Side-chain preferences of a nanobody designed against a Rhodoferax DUF1653 protein

The target was a DUF1653 domain-containing protein from Rhodoferax, possibly a single domain of it. Its binding site combined strands and a short loop with nearby helices. All structures and binding effects described here were computed, and none was measured.

Target sequence: MPPIPLNPDQCKPGVQLRHYKGGLYTVVGTCLIEATLELGVLYKPLQGDKQDTVWMRPLADMQEMVSTENGTVPRFVVIAEAE

Starting nanobody: QVQLQESGGGTVQPGGSLKLSCSAAPEVDLSRYNSGWFRQAPGQEREFVAGIITLIDSLYYADSVKGRFTISRDNAMNAVYLQMNSVKAEDTAVYYCAAISLSGKLRGPGGIDYWGQGTQVTVSS

In silico complex, binder last:
Amino acid sequence: MPPIPLNPDQCKPGVQLRHYKGGLYTVVGTCLIEATLELGVLYKPLQGDKQDTVWMRPLADMQEMVSTENGTVPRFVVIAEAE
Amino acid sequence: QVQLQESGGGTVQPGGSLKLSCSAAPEVDLSRYNSGWFRQAPGQEREFVAGIITLIDSLYYADSVKGRFTISRDNAMNAVYLQMNSVKAEDTAVYYCAAISLSGKLRGPGGIDYWGQGTQVTVSS
Repeated sequence: MPPIPLNPDQCKPGVQLRHYKGGLYTVVGTCLIEATLELGVLYKPLQGDKQDTVWMRPLADMQEMVSTENGTVPRFVVIAEAE
Repeated sequence: QVQLQESGGGTVQPGGSLKLSCSAAPEVDLSRYNSGWFRQAPGQEREFVAGIITLIDSLYYADSVKGRFTISRDNAMNAVYLQMNSVKAEDTAVYYCAAISLSGKLRGPGGIDYWGQGTQVTVSS
């Protein structure tokens, strides 16, 4: 299945993501970035120690294609949808 | 062909009211975009006026127009509007309708998918 960048409809709590470097995360929710009114995605590590840090990236940044030695891939992909 | 078309511009006295309309071509379904109004006075940068964030159904305004302007959208008519009340001389500008990607920026550099041609609003004493 080709890697497809996440879209706005997939930015729901419980959706699981993989970063192109291998990290696994779950979506906590969304926000607006006040300065730009751009959609932000709130996410946290899926596995690991008790890390409760919630990260934010603009959705557009998460959708960006990144160059790797194995080709061009999305920065994040959805690996499990909510429900 | 024109993707977005503004109308309703004209001359209005200070303190008066004016309503701008923006009609989108059928291929630009505004219910699938963020919508906004921008303006540009001669010799100035184009600036954000008001916007609709579709995903969360929220409205936003530049500080300079908050309380005086109201943005709205009619999905059945595929149109977005700007009700301008209590207008001031500094509101004189060409007003542009914009359709912006759902992941794009409404008030900042980049991200506008479609611009209208602009409609002139002149506030004269």

Residues are numbered sequentially along each chain, not by an antibody scheme. The target's strands supplied Thr30, Cys31, Leu32, Leu37, Glu38 and Leu39, its loop Glu34, Ala35 and Thr36, and its helices Pro8, Leu59, Ala60 and Gln63. The nanobody met this surface with its CDR2 and CDR3 loops. Each round mutated the running best nanobody, and mutations were carried forward only where stated.

Round 1. With valine in place of Ile56 and glutamine in place of Tyr60 in CDR2, and leucine in place of Gly108 in CDR3, the binder showed a large predicted gain in affinity over the starting design. Leu108 packed on target Thr36, where glycine had made no steady contact, and this added nonpolar surface may have helped. Gln60 kept the tyrosine's contacts with target Leu32 and Leu37, whereas Val56 left Leu32 and only grazed Thr30 and Leu39. Binder Leu55 also lost target Leu39, and binder Leu106 lost Leu37, so the contacts explained the gain only in part. All three mutations were carried forward.

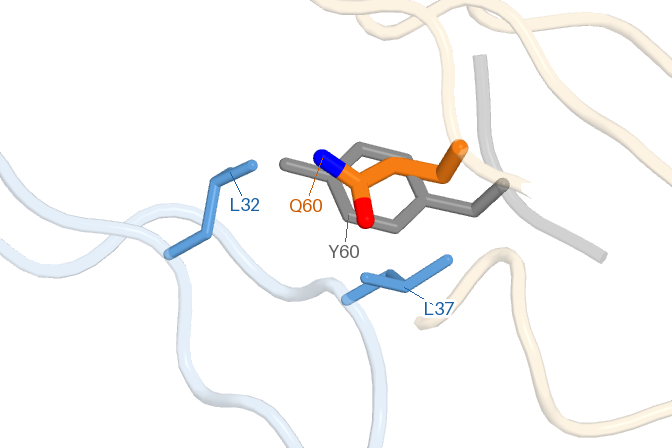
Glutamine in place of Tyr60 beside target Leu32 and Leu37, with the old side chain gray, the new one orange and the target blue. In every panel, a dashed line is a polar contact in that particular model; only those that persist from model to model count as bonds in the text.

Round 2. The variant with methionine in place of Ser58 (CDR2) and phenylalanine in place of Leu106 (CDR3) was predicted to bind far less tightly than the running best. No reliable pose emerged. Ser58 had only brushed target Leu32, and Leu106 had formed a backbone hydrogen bond with target Thr36. Such a bond needs no particular side chain, but added bulk at either position might have held the backbones apart.

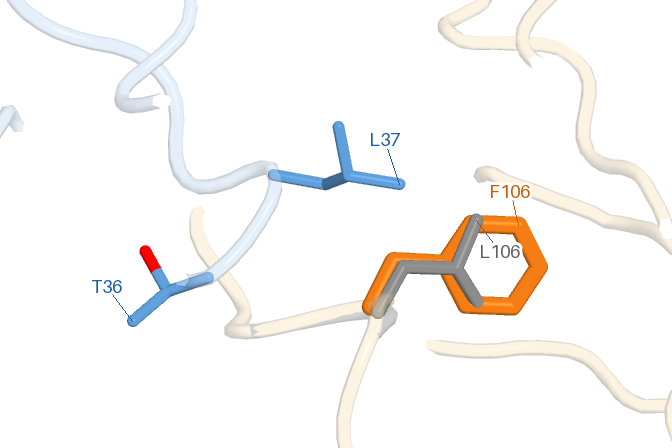
Phenylalanine in place of Leu106, with target Thr36 and Leu37.

Round 3. With valine in place of Leu55 and tyrosine in place of Val56, both in CDR2, predicted binding was enhanced. Position 55 shifted from target Pro8 to Leu39. Where Val56 had scarcely reached the target, Tyr56 packed on Cys31, Leu32 and Leu39 and hydrogen-bonded to Thr30 and the Cys31 backbone. A ring tipped with a hydroxyl plausibly suited this mix of nonpolar side chains and polar groups, though its effect was not isolated. Both mutations were kept.

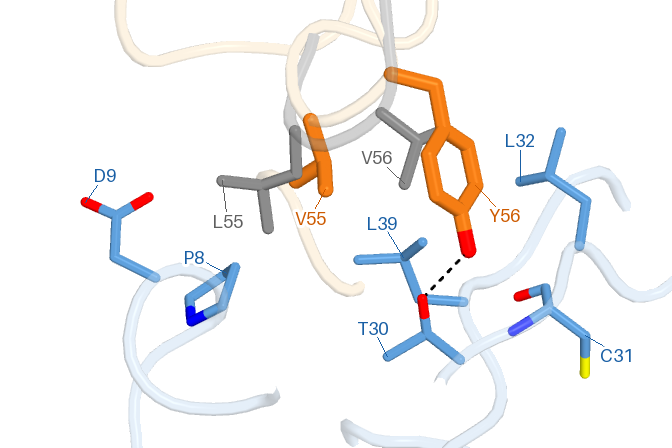
Tyrosine in place of Val56 and valine in place of Leu55, with target Pro8, Thr30, Cys31, Leu32 and Leu39.

Round 4. Relative to the running best, phenylalanine in place of both Tyr56 (CDR2) and Arg107 (CDR3) made the predicted interaction far weaker. The complex could not be modelled with confidence. Phenylalanine lacked the hydroxyl of Tyr56, and it could not supply the polar side chain of Arg107, which had hydrogen-bonded to the backbone of target Glu34. Arg107 had also packed on target Thr36 and Leu37 and paired backbones with Thr36. Either mutation could have been responsible.

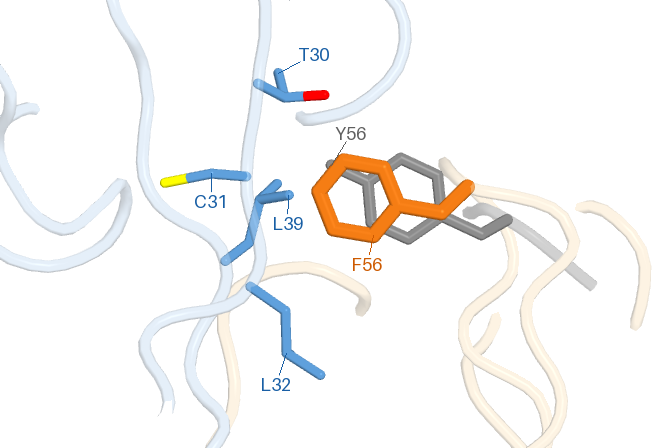
Phenylalanine in place of Tyr56, with target Thr30, Cys31, Leu32 and Leu39.

Round 5. Tyrosine in place of Ile53, arginine in place of Tyr56, lysine in place of Leu106 and valine in place of Leu108 were expected to weaken the complex greatly. No dependable pose was found. Ile53, in CDR2, had packed on target Leu32 alongside Tyr56, so extra bulk and a charge probably suited this nonpolar patch poorly. The CDR3 mutations may also have disturbed the contacts with target Thr36.

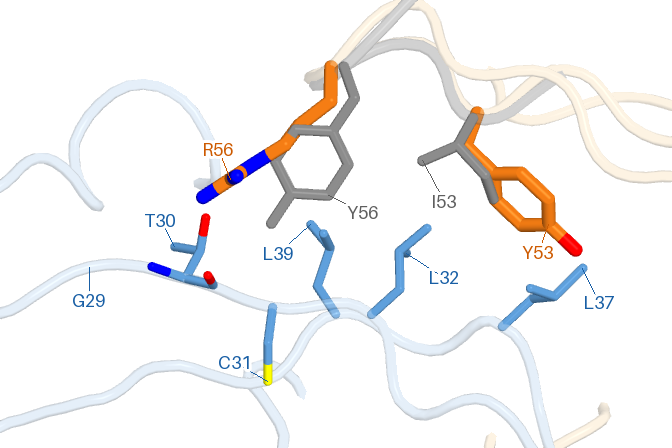
Arginine in place of Tyr56 and tyrosine in place of Ile53, overlaid on the earlier pose near target Thr30, Leu32, Leu37 and Leu39.

Round 6. With arginine in place of Tyr33 (CDR1) and alanine in place of Pro109 (CDR3), the binder showed roughly the same predicted affinity as the running best. Neither position touched the target steadily before or after, which probably explained the tolerance.

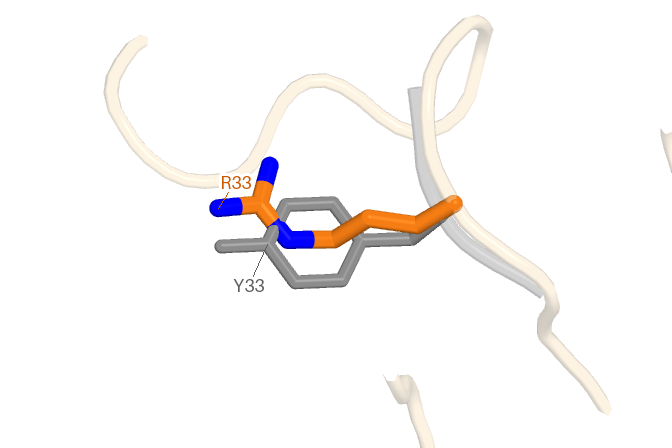
Arginine in place of Tyr33, with no target residue near enough to draw.

Round 7. The variant with isoleucine in place of Tyr56 (CDR2) and alanine in place of Lys105 (CDR3) was predicted to bind about as tightly as the running best. Ile56 gave up the tyrosine's hydrogen bonds and packed only on target Leu32, which binder Gln60, having drifted from it, now reached again. Ala105 still packed on target Thr36 and Glu38. Neither those hydrogen bonds nor the lysine's charge therefore seemed essential in this background.

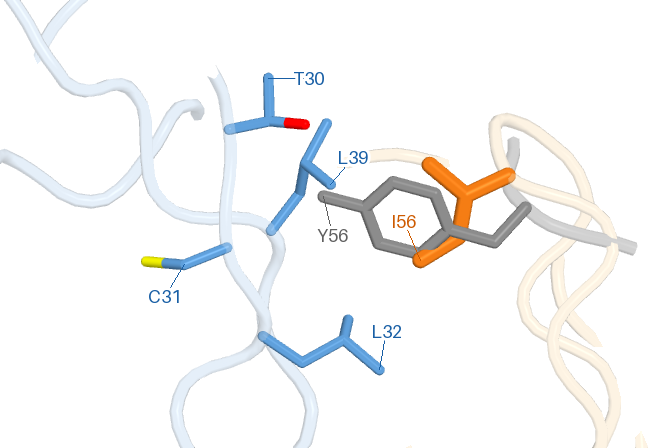
Isoleucine in place of Tyr56, with target Thr30, Cys31, Leu32 and Leu39.

Round 8. With glutamine in place of Ser103, proline in place of Lys105, phenylalanine in place of Leu106 and valine in place of Leu108, all in CDR3, predicted binding was sharply diminished. The pose became uncertain. Ser103 had fitted against target Leu59 and Ala60 while hydrogen-bonding to Gln63, and glutamine may have been too long for that space. Proline might also have distorted the backbone that paired with target Thr36.

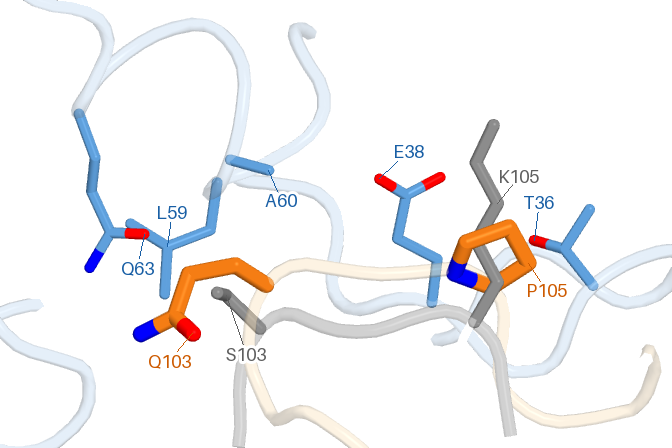
Glutamine in place of Ser103 and proline in place of Lys105, overlaid on the earlier pose with target Thr36, Glu38, Leu59, Ala60 and Gln63.

Round 9. Serine in place of Ile53, leucine in place of Tyr56 and serine in place of Leu102 made the modelled interaction far weaker than that of the running best. No credible pose remained. Ile53 in CDR2 had covered target Leu32, and Leu102 in CDR3 had covered target Pro8. Small, polar serines would be expected to shield these nonpolar groups poorly, and Leu56 could not replace the tyrosine's hydrogen bonds.

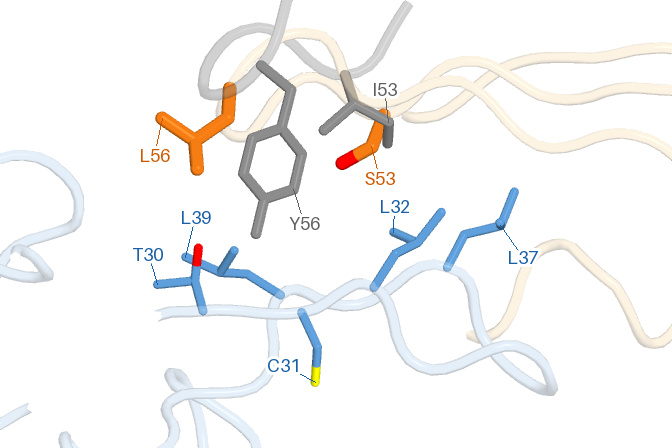
Leucine in place of Tyr56 and serine in place of Ile53, with target Thr30, Leu32, Leu37 and Leu39.

Round 10. Alanine in place of Arg32 (CDR1), valine in place of Ile53, leucine in place of Tyr56 and asparagine in place of Gly104 (CDR3) were expected to weaken the complex severely. The binder could not be placed reliably. Its Arg32 had made no steady contact, while the CDR2 mutations shortened side chains resting on target Leu32. Gly104 had skimmed target Leu37 and Glu38, perhaps with little room for a side chain.

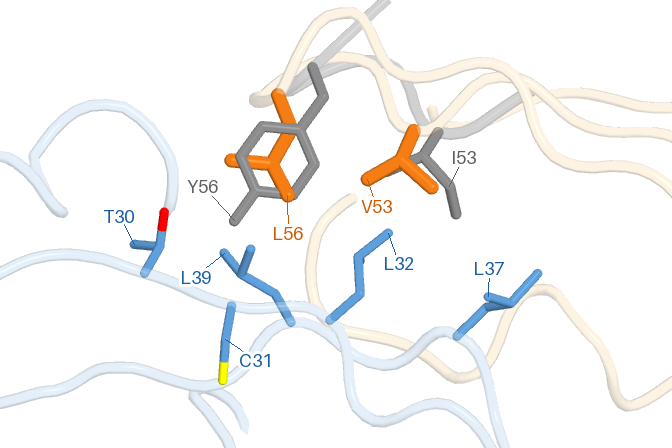
Leucine in place of Tyr56 and valine in place of Ile53, with target Thr30, Leu32, Leu37 and Leu39.

Round 11. With glutamate in place of Leu102 and arginine in place of Gly104, both in CDR3, the binder suffered a large predicted loss in affinity. No trustworthy pose was obtained. Glutamate put a charge where leucine had packed on target Pro8. Arginine might have been expected to complement target Glu38, but any such attraction did not rescue the pair.

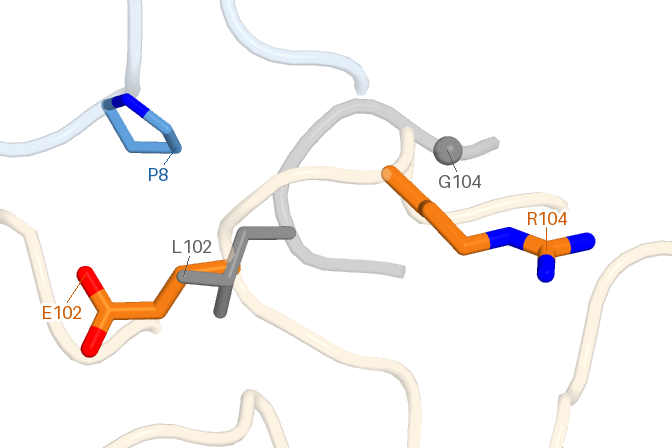
Glutamate in place of Leu102 and arginine in place of Gly104, with target Pro8.

Round 12. The variant with proline in place of Ile53, threonine in place of Gly104 and leucine in place of Arg107 was predicted to bind much less tightly than the running best. Its pose was unresolved. Proline may have bent CDR2 away from target Leu32. In CDR3, threonine added a branched side chain near target Leu37, and leucine had no polar tip to offer the target's Glu34 backbone.

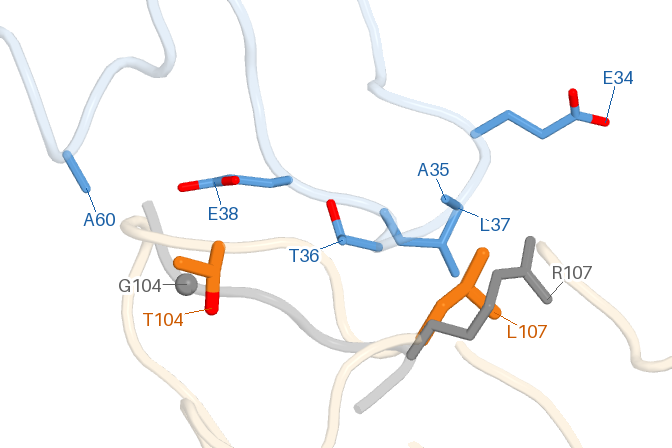
Leucine in place of Arg107 and threonine in place of Gly104, overlaid on the earlier pose with target Glu34, Thr36, Leu37 and Glu38.

Round 13. With tryptophan in place of Tyr56 (CDR2) and phenylalanine in place of Ser103 (CDR3), predicted binding was greatly diminished. Modelling gave no settled complex. Tryptophan may have been too wide for the tyrosine's place by target Cys31 and Leu39. Phenylalanine could not hydrogen-bond to target Gln63 and may have crowded Leu59 and Ala60.

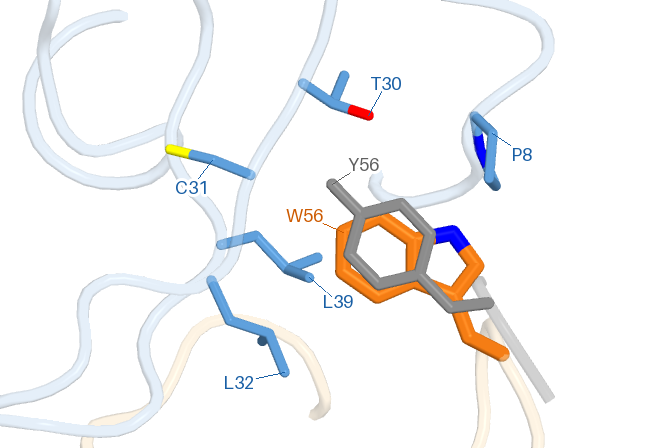
Tryptophan in place of Tyr56, with target Pro8, Thr30, Cys31, Leu32 and Leu39.

Round 14. Phenylalanine in place of Leu30 (CDR1), tyrosine in place of Gln60 (CDR2), and valine in place of Ile100 and alanine in place of Pro109 (CDR3) made the predicted interaction stronger than that of the running best. Gln60 had been packing only on target Leu37, whereas the restored tyrosine spanned Leu32 and Leu37. Binder Arg107 also gained contact with target Ala35. The other mutated positions made no steady contact before or after, so the broad ring was the likeliest contributor, although effects on loop shape were possible. All four mutations were carried forward.

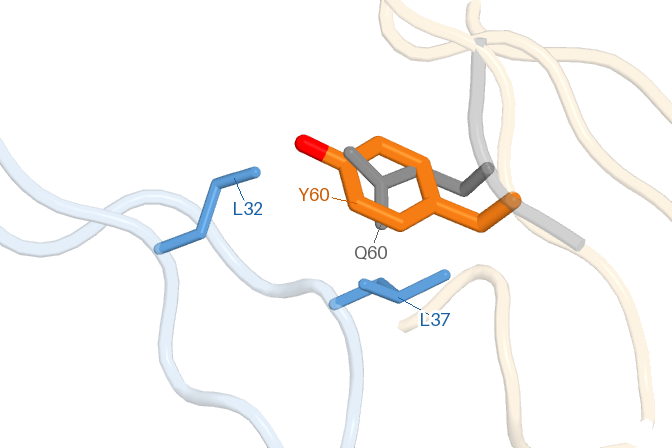
Tyrosine in place of Gln60, with target Leu32 and Leu37.

Round 15. Isoleucine in place of Tyr56, leucine in place of both Tyr60 and Ser103, and arginine in place of Gly104 were expected to weaken the complex greatly. No convincing pose was found. CDR2 lost its rings over target Leu32, while CDR3 lost the hydroxyl facing target Gln63 and gained bulk at two small positions. The contributions could not be separated.

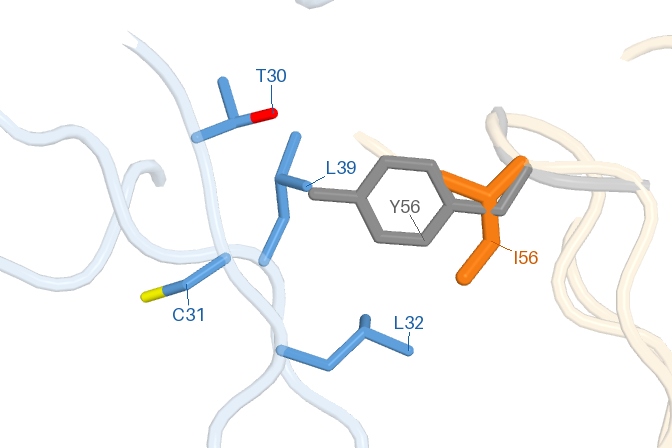
Isoleucine in place of Tyr56, overlaid on the earlier pose with target Thr30, Cys31, Leu32 and Leu39.

Round 16. With leucine in place of Val55, isoleucine in place of Tyr56, alanine in place of Lys105 and tyrosine in place of Gly111, the binder showed a predicted loss in affinity. In CDR2, Leu55 packed on target Pro8, which valine had only grazed, but Ile56 retained only Leu32. In CDR3, Ala105 kept target Glu38 and lost Thr36, and position 111 still made no steady contact. Ile56 and Ala105 had been tolerated in round 7, so the other mutations or the changed background probably mattered.

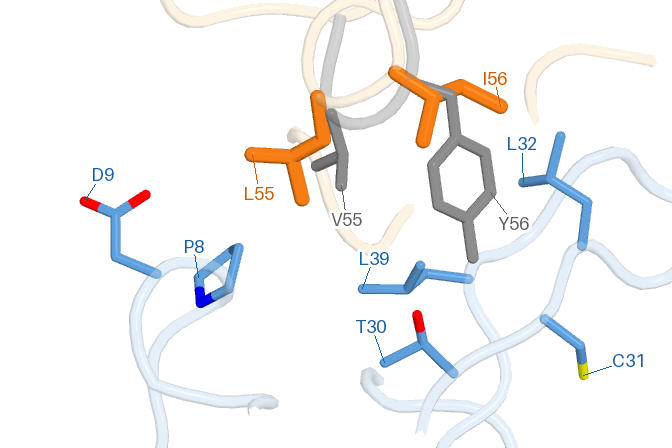
Isoleucine in place of Tyr56 and leucine in place of Val55, with target Pro8, Thr30, Cys31, Leu32 and Leu39.

Round 17. The variant with methionine in place of Ile53 (CDR2) and histidine in place of Gly104 (CDR3) was predicted to bind far less tightly than the running best. It had no well-defined pose. Flexible methionine may have fitted target Leu32 less well than branched isoleucine, or histidine may have crowded target Leu37 and Glu38.

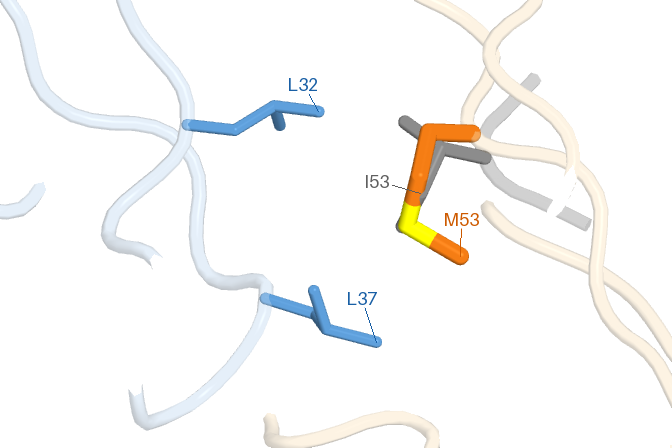
Methionine in place of Ile53, with target Leu32 and Leu37.

Round 18. With isoleucine in place of Tyr56 and leucine in place of Tyr60, both in CDR2, predicted binding was strongly diminished. Ile56 again held only target Leu32, while Leu60 still packed on Leu32 and Leu37. The contacts alone did not explain so large a loss, since Ile56 had been tolerated beside Gln60. Leucine may have fitted position 60 poorly, or the mutations may have been harmful in combination.

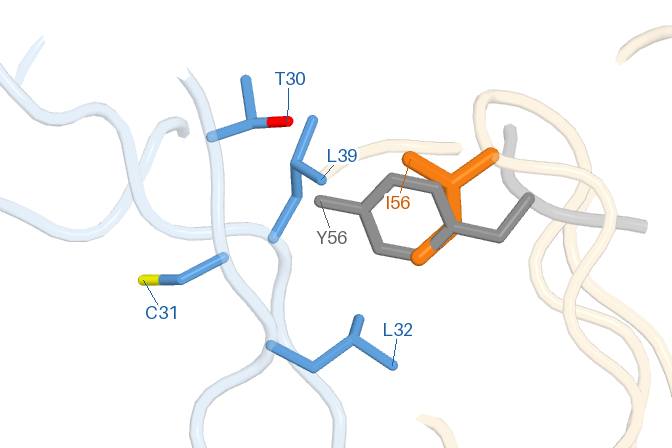
Isoleucine in place of Tyr56, with target Thr30, Cys31, Leu32 and Leu39.

Round 19. Relative to the running best, phenylalanine in place of Ile53, leucine in place of Gly104 and valine in place of Arg107 made the predicted interaction much weaker. No reliable complex was modelled. The first two added bulk near target Leu32 and Leu37. Valine was probably too short to lie along target Ala35, Thr36 and Leu37, and its side chain could not hydrogen-bond to Glu34.

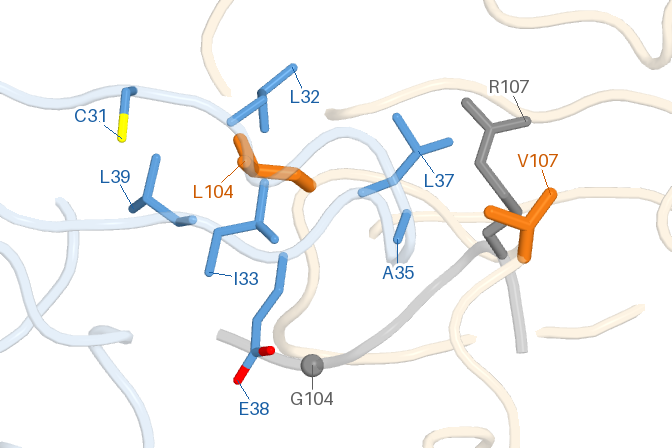
Valine in place of Arg107 and leucine in place of Gly104, overlaid on the earlier pose with target Ala35, Leu37 and Glu38.

The best design overall came from round 14. It differed from the start by Phe30, Val55, Tyr56, Val100, Leu108 and Ala109, and it was predicted to bind far more tightly, with a moderately confident interface.

Final nanobody: QVQLQESGGGTVQPGGSLKLSCSAAPEVDFSRYNSGWFRQAPGQEREFVAGIITVYDSLYYADSVKGRFTISRDNAMNAVYLQMNSVKAEDTAVYYCAAVSLSGKLRLAGGIDYWGQGTQVTVSS

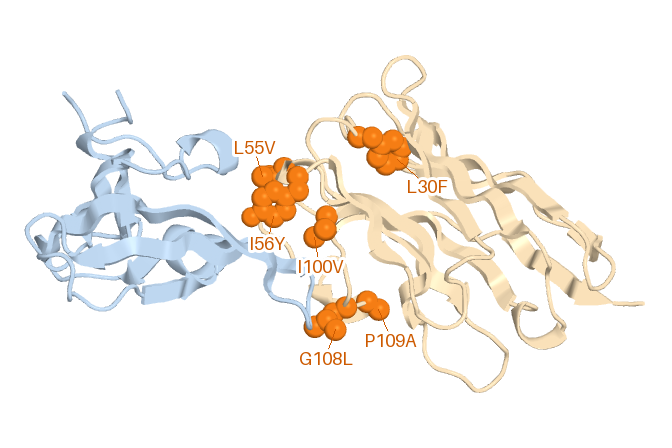
The final complex, with the target pale blue, the binder pale orange and side chains differing from the start as orange spheres.

The predictions favored a binder that covered the target's Leu32, Leu37 and Leu39 with well-fitted nonpolar or aromatic side chains. Ile53 and Tyr60 did this, helped by framework Phe48 on Leu37 and by Tyr56, which also hydrogen-bonded to target Thr30 and Cys31. In CDR3 they favored nonpolar Leu102 on target Pro8, small polar Ser103 by Gln63, and glycine at position 104. Binder Leu106 and Arg107 paired backbones with target Thr36, the long arginine also reached the Glu34 backbone, and Leu108 packed on Thr36. Binder position 105 seemed not to require a charge.

The predictions disfavored every variant that replaced binder Ile53, Leu102, Ser103, Gly104, Leu106 or Arg107, and those that removed both CDR2 tyrosines. Because mutations always came in groups, these were inferences about individual positions, but they argued against added bulk at 103 and 104, polar groups at 102, and a nonpolar side chain at 107.